Target, the quinol monooxygenase YgiN from Actinomycetes: MTEPLVLVATMVAKPGQEELVEKTLTAALPAVHAEPGCLRYALHRKAGTTGEFVMIEKWASQEALGAHMKGAAMREVGTTLAQALTGPPHLVFLDALPAGDLNAGAH

Starting binder, a 117-residue nanobody: QLQLVESGGGLVQAGGSMRLSCAASGFSDNYFYGWHRQAPGKQRELVAKIWVVWPSYDDSVKGRFTISRDNTKNTVYLQMNSLKVEDTAVYYCAAKNFVDAYGKTYWGQGTQVTVSS

Modelled complex:
């Protein structure tokens, strides 16, 4: 069975751009959630900060993630985010270690 | 086979401009591209990268260098303006798959850029 891809994307807004980044990412969520193979795309703010955002993501396959990265939603937000972030999103890919309860112990 | 071939380097006077090219053969459209440089006696350092559609730059080159990509030619460019002697280095093109956590970084052979005062 091919395992889904799980990754965490961290984005740091430039000073004064925090609200713009949050609004831009929030507005994109419905379109991203509708993309084929999107299993999770959940926006967070790093606790204790105003401008550090974290997207927790799960994609059905490399093909689904690749299509997302090149897709219309990411192109639409990309111009704004390229100007409003301190740098490109930082991505950490995760290998799942499922154990215990099938729901609680699997991401 | 996957191959990166840099071209466009050479000798240039300080204050001048130069454009580097990186021809990418065999790469799918799931790759990030970047330019790195290595000056004599120093470690290789990232200069610029283009993350899908988002360019980013080392602070030392912001406002002077521009990375771009021509998807129809599968070629990545580095436009270097207002060159300084400190920019003298071998410049390397790099590519990494953005959907493969275990993918290796591919490197070109490098092209020499020499900035004279």
């Amino acid at each position: 069975m091919t395992e889904p891809l799980v990754l965490v994307a961290t984005m740091v807004a430039k000073p004064g751009q925090e609200e713009l980044v949050e609004k831009t990412l929030t507005a994109a969520l419905p379109a991203v959630h509708a993309e084929p193979g999107c299993l999770r795309y959940a926006l967070h703010r790093k606790a204790g900060t105003t401008g550090e955002f974290v997207m927790i993501e799960k994609w059905a396959s490399q093909e689904a993630l690749g299509a997302h990265m090149k897709g219309a939603a990411m192109r639409e937000v990309g111009t704004t985010l390229a100007q409003a972030l301190t740098g490109p999103p930082h991505l950490v890919f995760l290998d799942a270690l499922p154990a215990g309860d099938l729901n609680a112990g699997a991401h | 086979q996957l191959q990166l071939v840099e071209s466009g380097g050479g000798l240039v006077q300080a204050g001048g401009s130069m454009r580097l090219s990186c021809a990418a053969s065999g790469f799918s459209d799931n790759y990030f591209y970047g330019w790195h440089r290595q000056a004599p006696g120093k470690q290789r350092e990232l200069v610029a990268k283009i993350w899908v559609v988002w360019p980013s730059y080392d602070d030392s080159v912001k406002g002077r260098f521009t990375i771009s990509r021509d998807n129809t030619k599968n070629t990545v460019y580095l436009q270097m303006n207002s060159l300084k002697v400190e920019d003298t280095a071998v410049y390397y093109c790099a590519a990494k798959n953005f959907v493969d956590a275990y993918g290796k970084t591919y490197w070109g052979q490098g092209t020499q850029v020499t900035v004279s005062s």

The site on the target spans helices (Q62, L65, G66, M69, K70, G78, L81, A82), strands (L5, F93) and loops (L85, G87, P88, P89, D95). It is largely nonpolar, with charges at K70 and D95. Numbering is sequential along each chain and follows no antibody scheme. All structures and binding effects described here are computed, not measured. Each trial modifies the parent sequence, meaning the best design so far.

Trial 1 combines S56→G in CDR2 with F98→Y in CDR3, and predicted binding is essentially unchanged. Glycine gives up most of the serine's contact with target P88, while tyrosine rests against target M69 as phenylalanine does. Neither swap is kept.

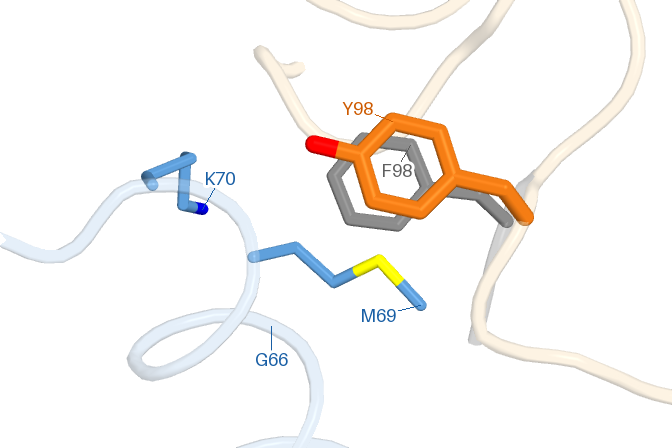
F98→Y beside target G66, M69 and K70, with the old side chain gray, the new one orange and target residues blue. The close-ups each come from a single predicted structure, whose polar contacts are dashed; the text goes by what most predictions agree on, which may be fewer bonds.

Trial 2, A101→P in CDR3, gives a predicted gain. Both residues lie against target F93, but binder D100 now meets target Q62, and binder W54 leaves target M74. Proline restricts the backbone and may hold the loop in a shape that suits the site. P101 enters the parent sequence.

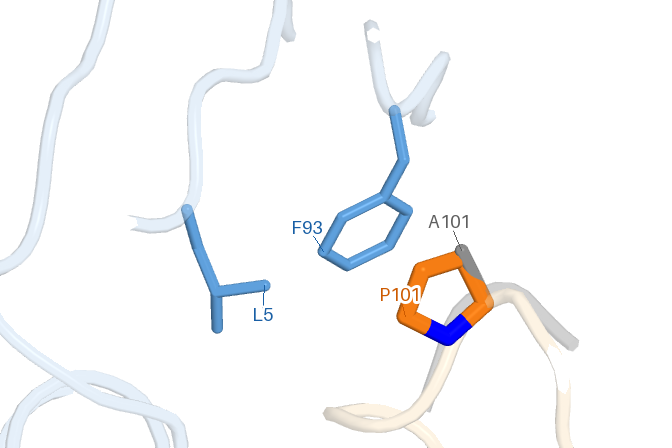
A101→P with target L5 and F93.

Trial 3 pairs V53→D in CDR2 with P101→A and ranks lower. In the parent sequence, V53 touches target G78 and P101 touches target F93; the variant cannot be placed reliably. It reverses the preceding gain, and a charge at a nonpolar contact may add to the cost.

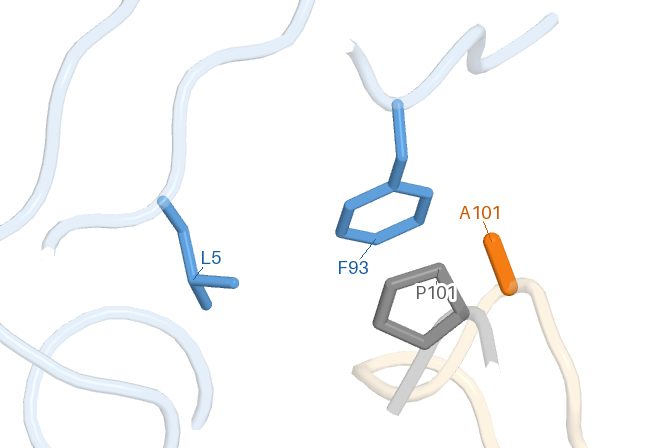
P101→A with target L5 and F93.

Trial 4 makes the CDR3 swap Y102→L, and the predicted loss is large. Tyrosine donates a hydrogen bond to target D95, which a leucine side chain cannot do. That missing bond is a plausible cause, although there is no dependable model of the new complex.

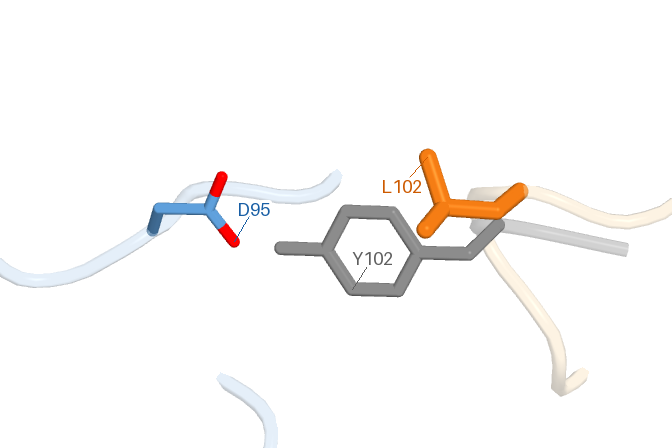
Y102→L with target D95.

In trial 5, the CDR2 swaps W51→F and V52→L yield a better predicted binder. Tryptophan contacts target M69, P88, P89 and L91, whereas the smaller phenylalanine keeps only M69 and L91. Binder position 52 just grazes target M69 with either residue. These contacts do not explain the gain or assign it to one swap, and both are carried forward.

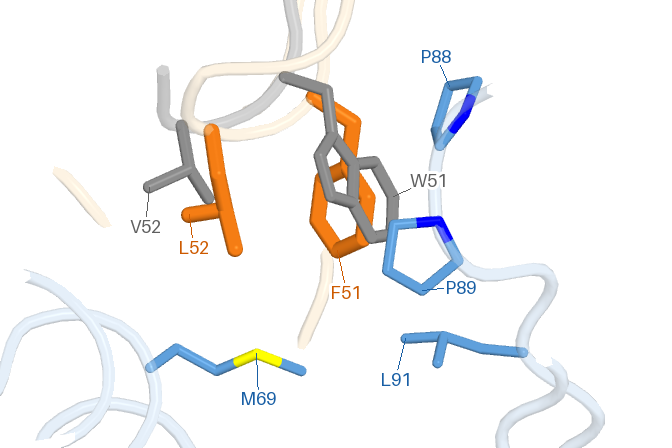
W51→F and V52→L with target M69, P88, P89 and L91.

Trial 6 introduces F51→W and Y102→R, with a negative predicted effect. Tryptophan recovers target P88 and P89, and arginine replaces the hydrogen bond to target D95 with a salt bridge. Broader contact and complementary charge thus need not improve a design, though either swap could be responsible here.

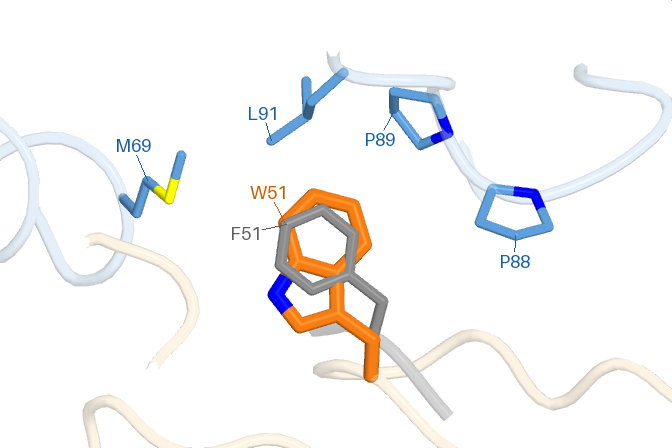
F51→W with target M69, P88, P89 and L91.

Trial 7, V99→P in CDR3, ranks lower. Valine sits against target Q62 and L65, while proline meets target M69 and F93 in a shifted complex. In CDR1, D29 loses its salt bridge and N30 its hydrogen bond, both to target K70. Proline here may reshape CDR3 enough to disturb distant contacts.

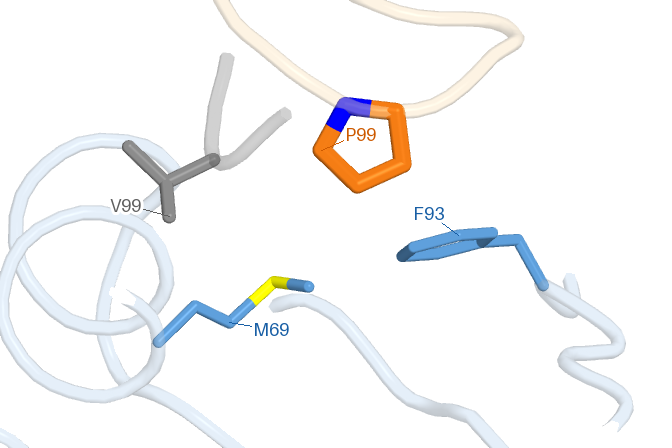
V99→P with target M69 and F93, the old binder superimposed on the new pose.

Trial 8 joins D29→L with Y102→F and produces a much poorer predicted binder. Its position on the target is uncertain. Leucine cannot form the salt bridge to target K70, and phenylalanine lacks the hydroxyl that bonds to target D95, so the loss may reflect either or both.

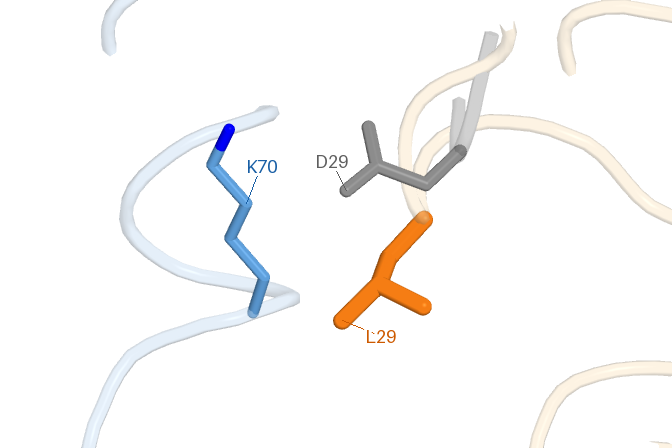
D29→L with target K70.

For trial 9, V99→S and D100→T in CDR3, the predicted effect is negative. Serine keeps target L65 but loses Q62, and threonine touches target Q62 without the aspartate's hydrogen bond. The CDR1 bonds to target K70 also disappear. A looser fit against this helical surface is a possible explanation.

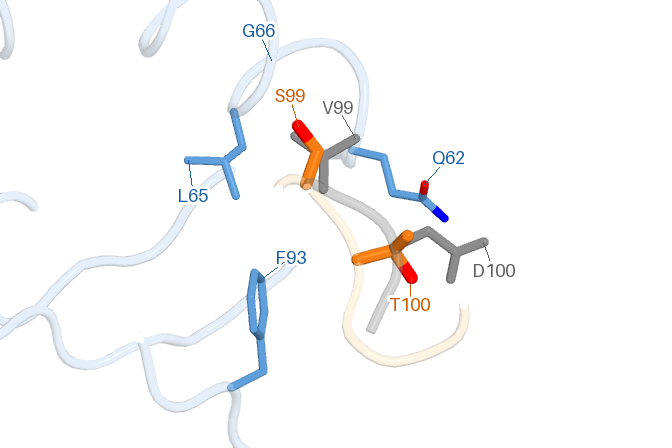
V99→S and D100→T with target Q62, L65, G66 and F93.

Trial 10, F98→L, ranks higher. Leucine preserves the contact with target M69, which binder V99 now reaches as binder F51 withdraws. Binder V53 gains target A82, while binder D29 loses its salt bridge. A smaller aliphatic side chain may let its neighbors settle better around the methionine. L98 is retained.

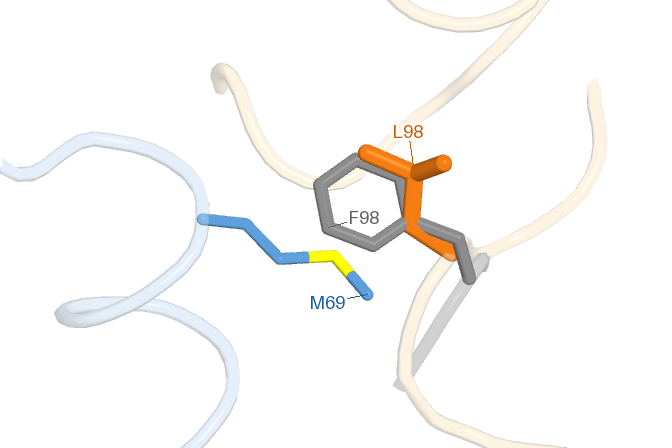
F98→L with target M69.

Trial 11 tests D100→S and returns a predicted loss. Aspartate lies against target Q62 and hydrogen-bonds to it, whereas serine only brushes target Q62 and F93. The threonine of trial 9 also lacks this bond, suggesting that a short hydroxyl side chain cannot stand in for the carboxylate.

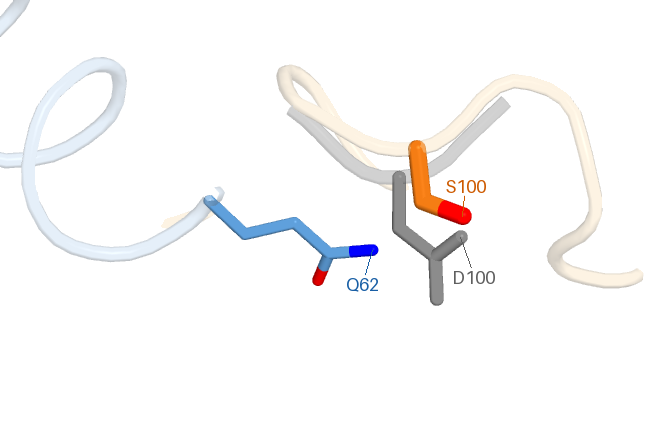
D100→S with target Q62.

With P101→Y, the variant in trial 12 is a poorer predicted binder. Tyrosine still contacts target F93, but binder V99 loses target M69. Since alanine, proline and tyrosine all reach F93, proline's advantage may lie in loop geometry.

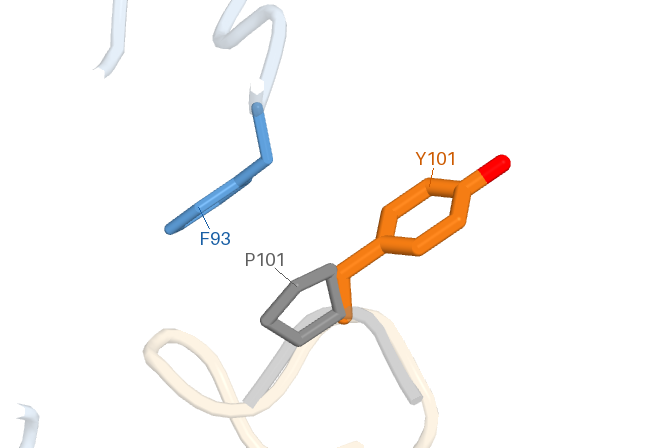
P101→Y with target F93.

Trial 13 combines V53→T and D100→Y and ranks far lower. In the parent sequence, V53 fits against target G78 and A82, and D100 bonds to target Q62. Threonine adds polarity at the first contact and tyrosine adds bulk at the second. Either could be harmful, but no reliable structure is available to show how.

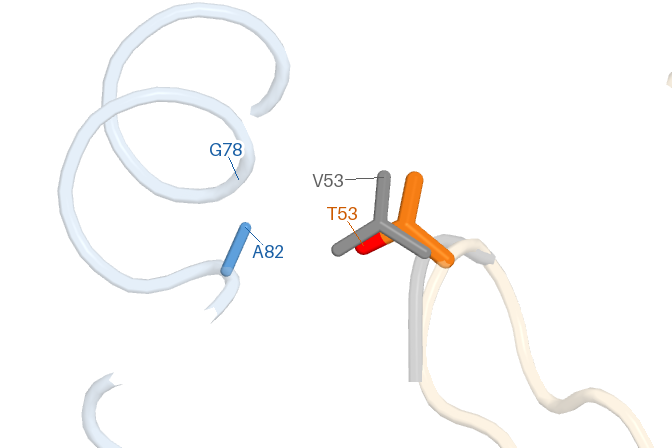
V53→T with target G78 and A82, the variant superimposed on the parent's pose.

Trial 14 makes D29→L alone, and the predicted effect is negative. Both residues touch target K70, and this parent sequence has no salt bridge there to lose. Elsewhere, binder V53 and W54 leave target G78, and W54 loses a hydrogen bond to the backbone of target L81. Aspartate may still offer longer-range attraction to the lysine. The larger loss in trial 8 suggests that Y102→F has its own cost, although the parents differ.

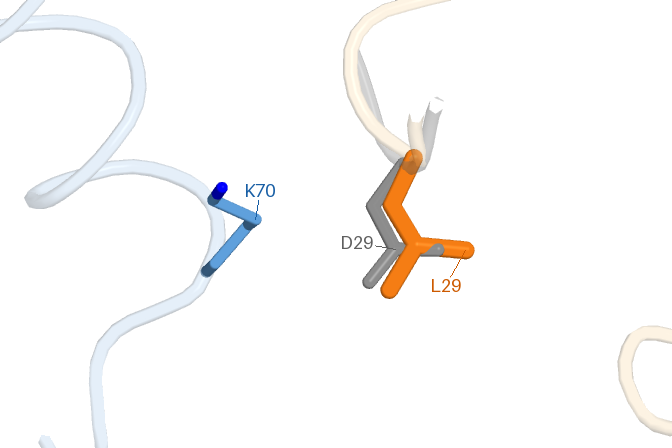
D29→L beside target K70.

Trial 15, N30→D in CDR1 with P55→Y in CDR2, brings a predicted loss. Aspartate turns a marginal contact with target K70 into a salt bridge, and tyrosine, like proline, only skims target P88. Meanwhile binder F51 loses target L91, and binder W54 loses its bond to target L81. These losses may outweigh the new charge pair.

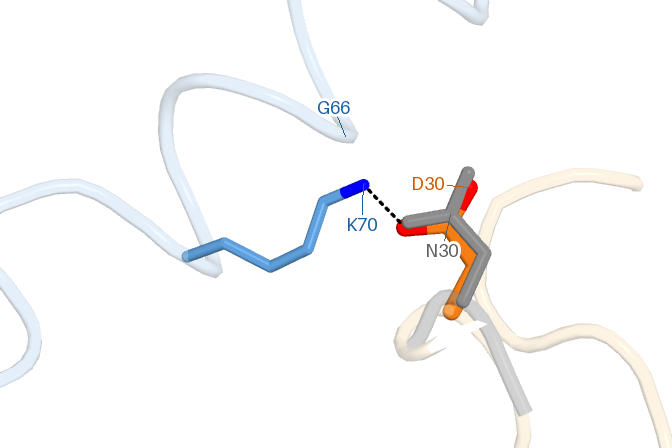
N30→D with target G66 and K70.

Trial 16, P55→I with L98→I, brings a predicted gain. Binder I55 stays at the fringe of target P88, and I98 keeps target M69. Binder D29 regains its salt bridge to target K70, F51 returns to target M69, and Y102 sits more closely against target D95. In exchange, F51 gives up target P88 and L91, and W54 gives up target G78. The benefit may come indirectly from loop positioning and cannot be credited to one swap. Both are kept.

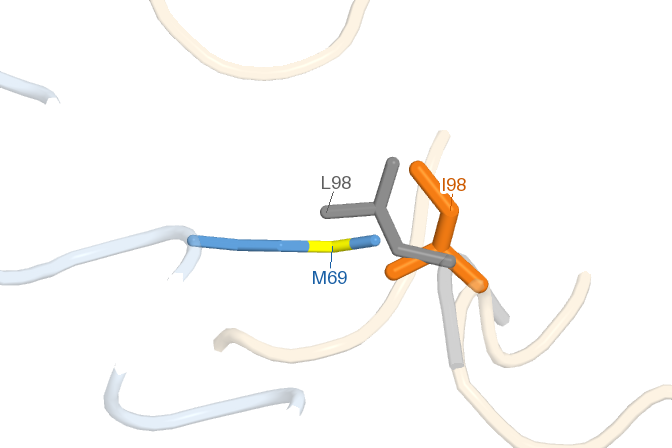
L98→I with target M69.

The design from trial 16 is the best overall and a far better predicted binder than the start, from which it differs by W51→F, V52→L, P55→I, F98→I and A101→P.

Its sequence: QLQLVESGGGLVQAGGSMRLSCAASGFSDNYFYGWHRQAPGKQRELVAKIFLVWISYDDSVKGRFTISRDNTKNTVYLQMNSLKVEDTAVYYCAAKNIVDPYGKTYWGQGTQVTVSS

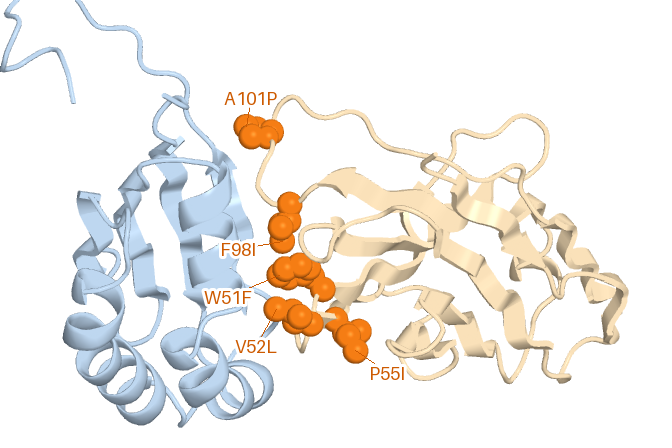
The whole final complex, with the target pale blue, the binder pale orange and side chains that differ from the start as orange spheres.

Against this target, the predictions favor a nonpolar center built from moderately sized side chains. In the confidently modelled final complex, binder F51, I98 and V99 surround target M69, V99 also covers target Q62 and L65, and P101 meets target F93. In CDR2, L52 rests on target K70, V53 on target A82 and S56 on target P88. Binder W54 spreads across target L81, A82, L85, P88 and P89, although no trial tests its replacement.

Around this center, the predictions favor specific polar partners: binder D29 and N30 for target K70, D100 for target Q62, and especially Y102 for target D95. They disfavor leucine at binder positions 29 and 102, proline at 99, serine at 100, and alanine or tyrosine at 101. Polar residues at 53 and 99 and tryptophan at 51 also appear less suitable, but that evidence comes only from paired swaps.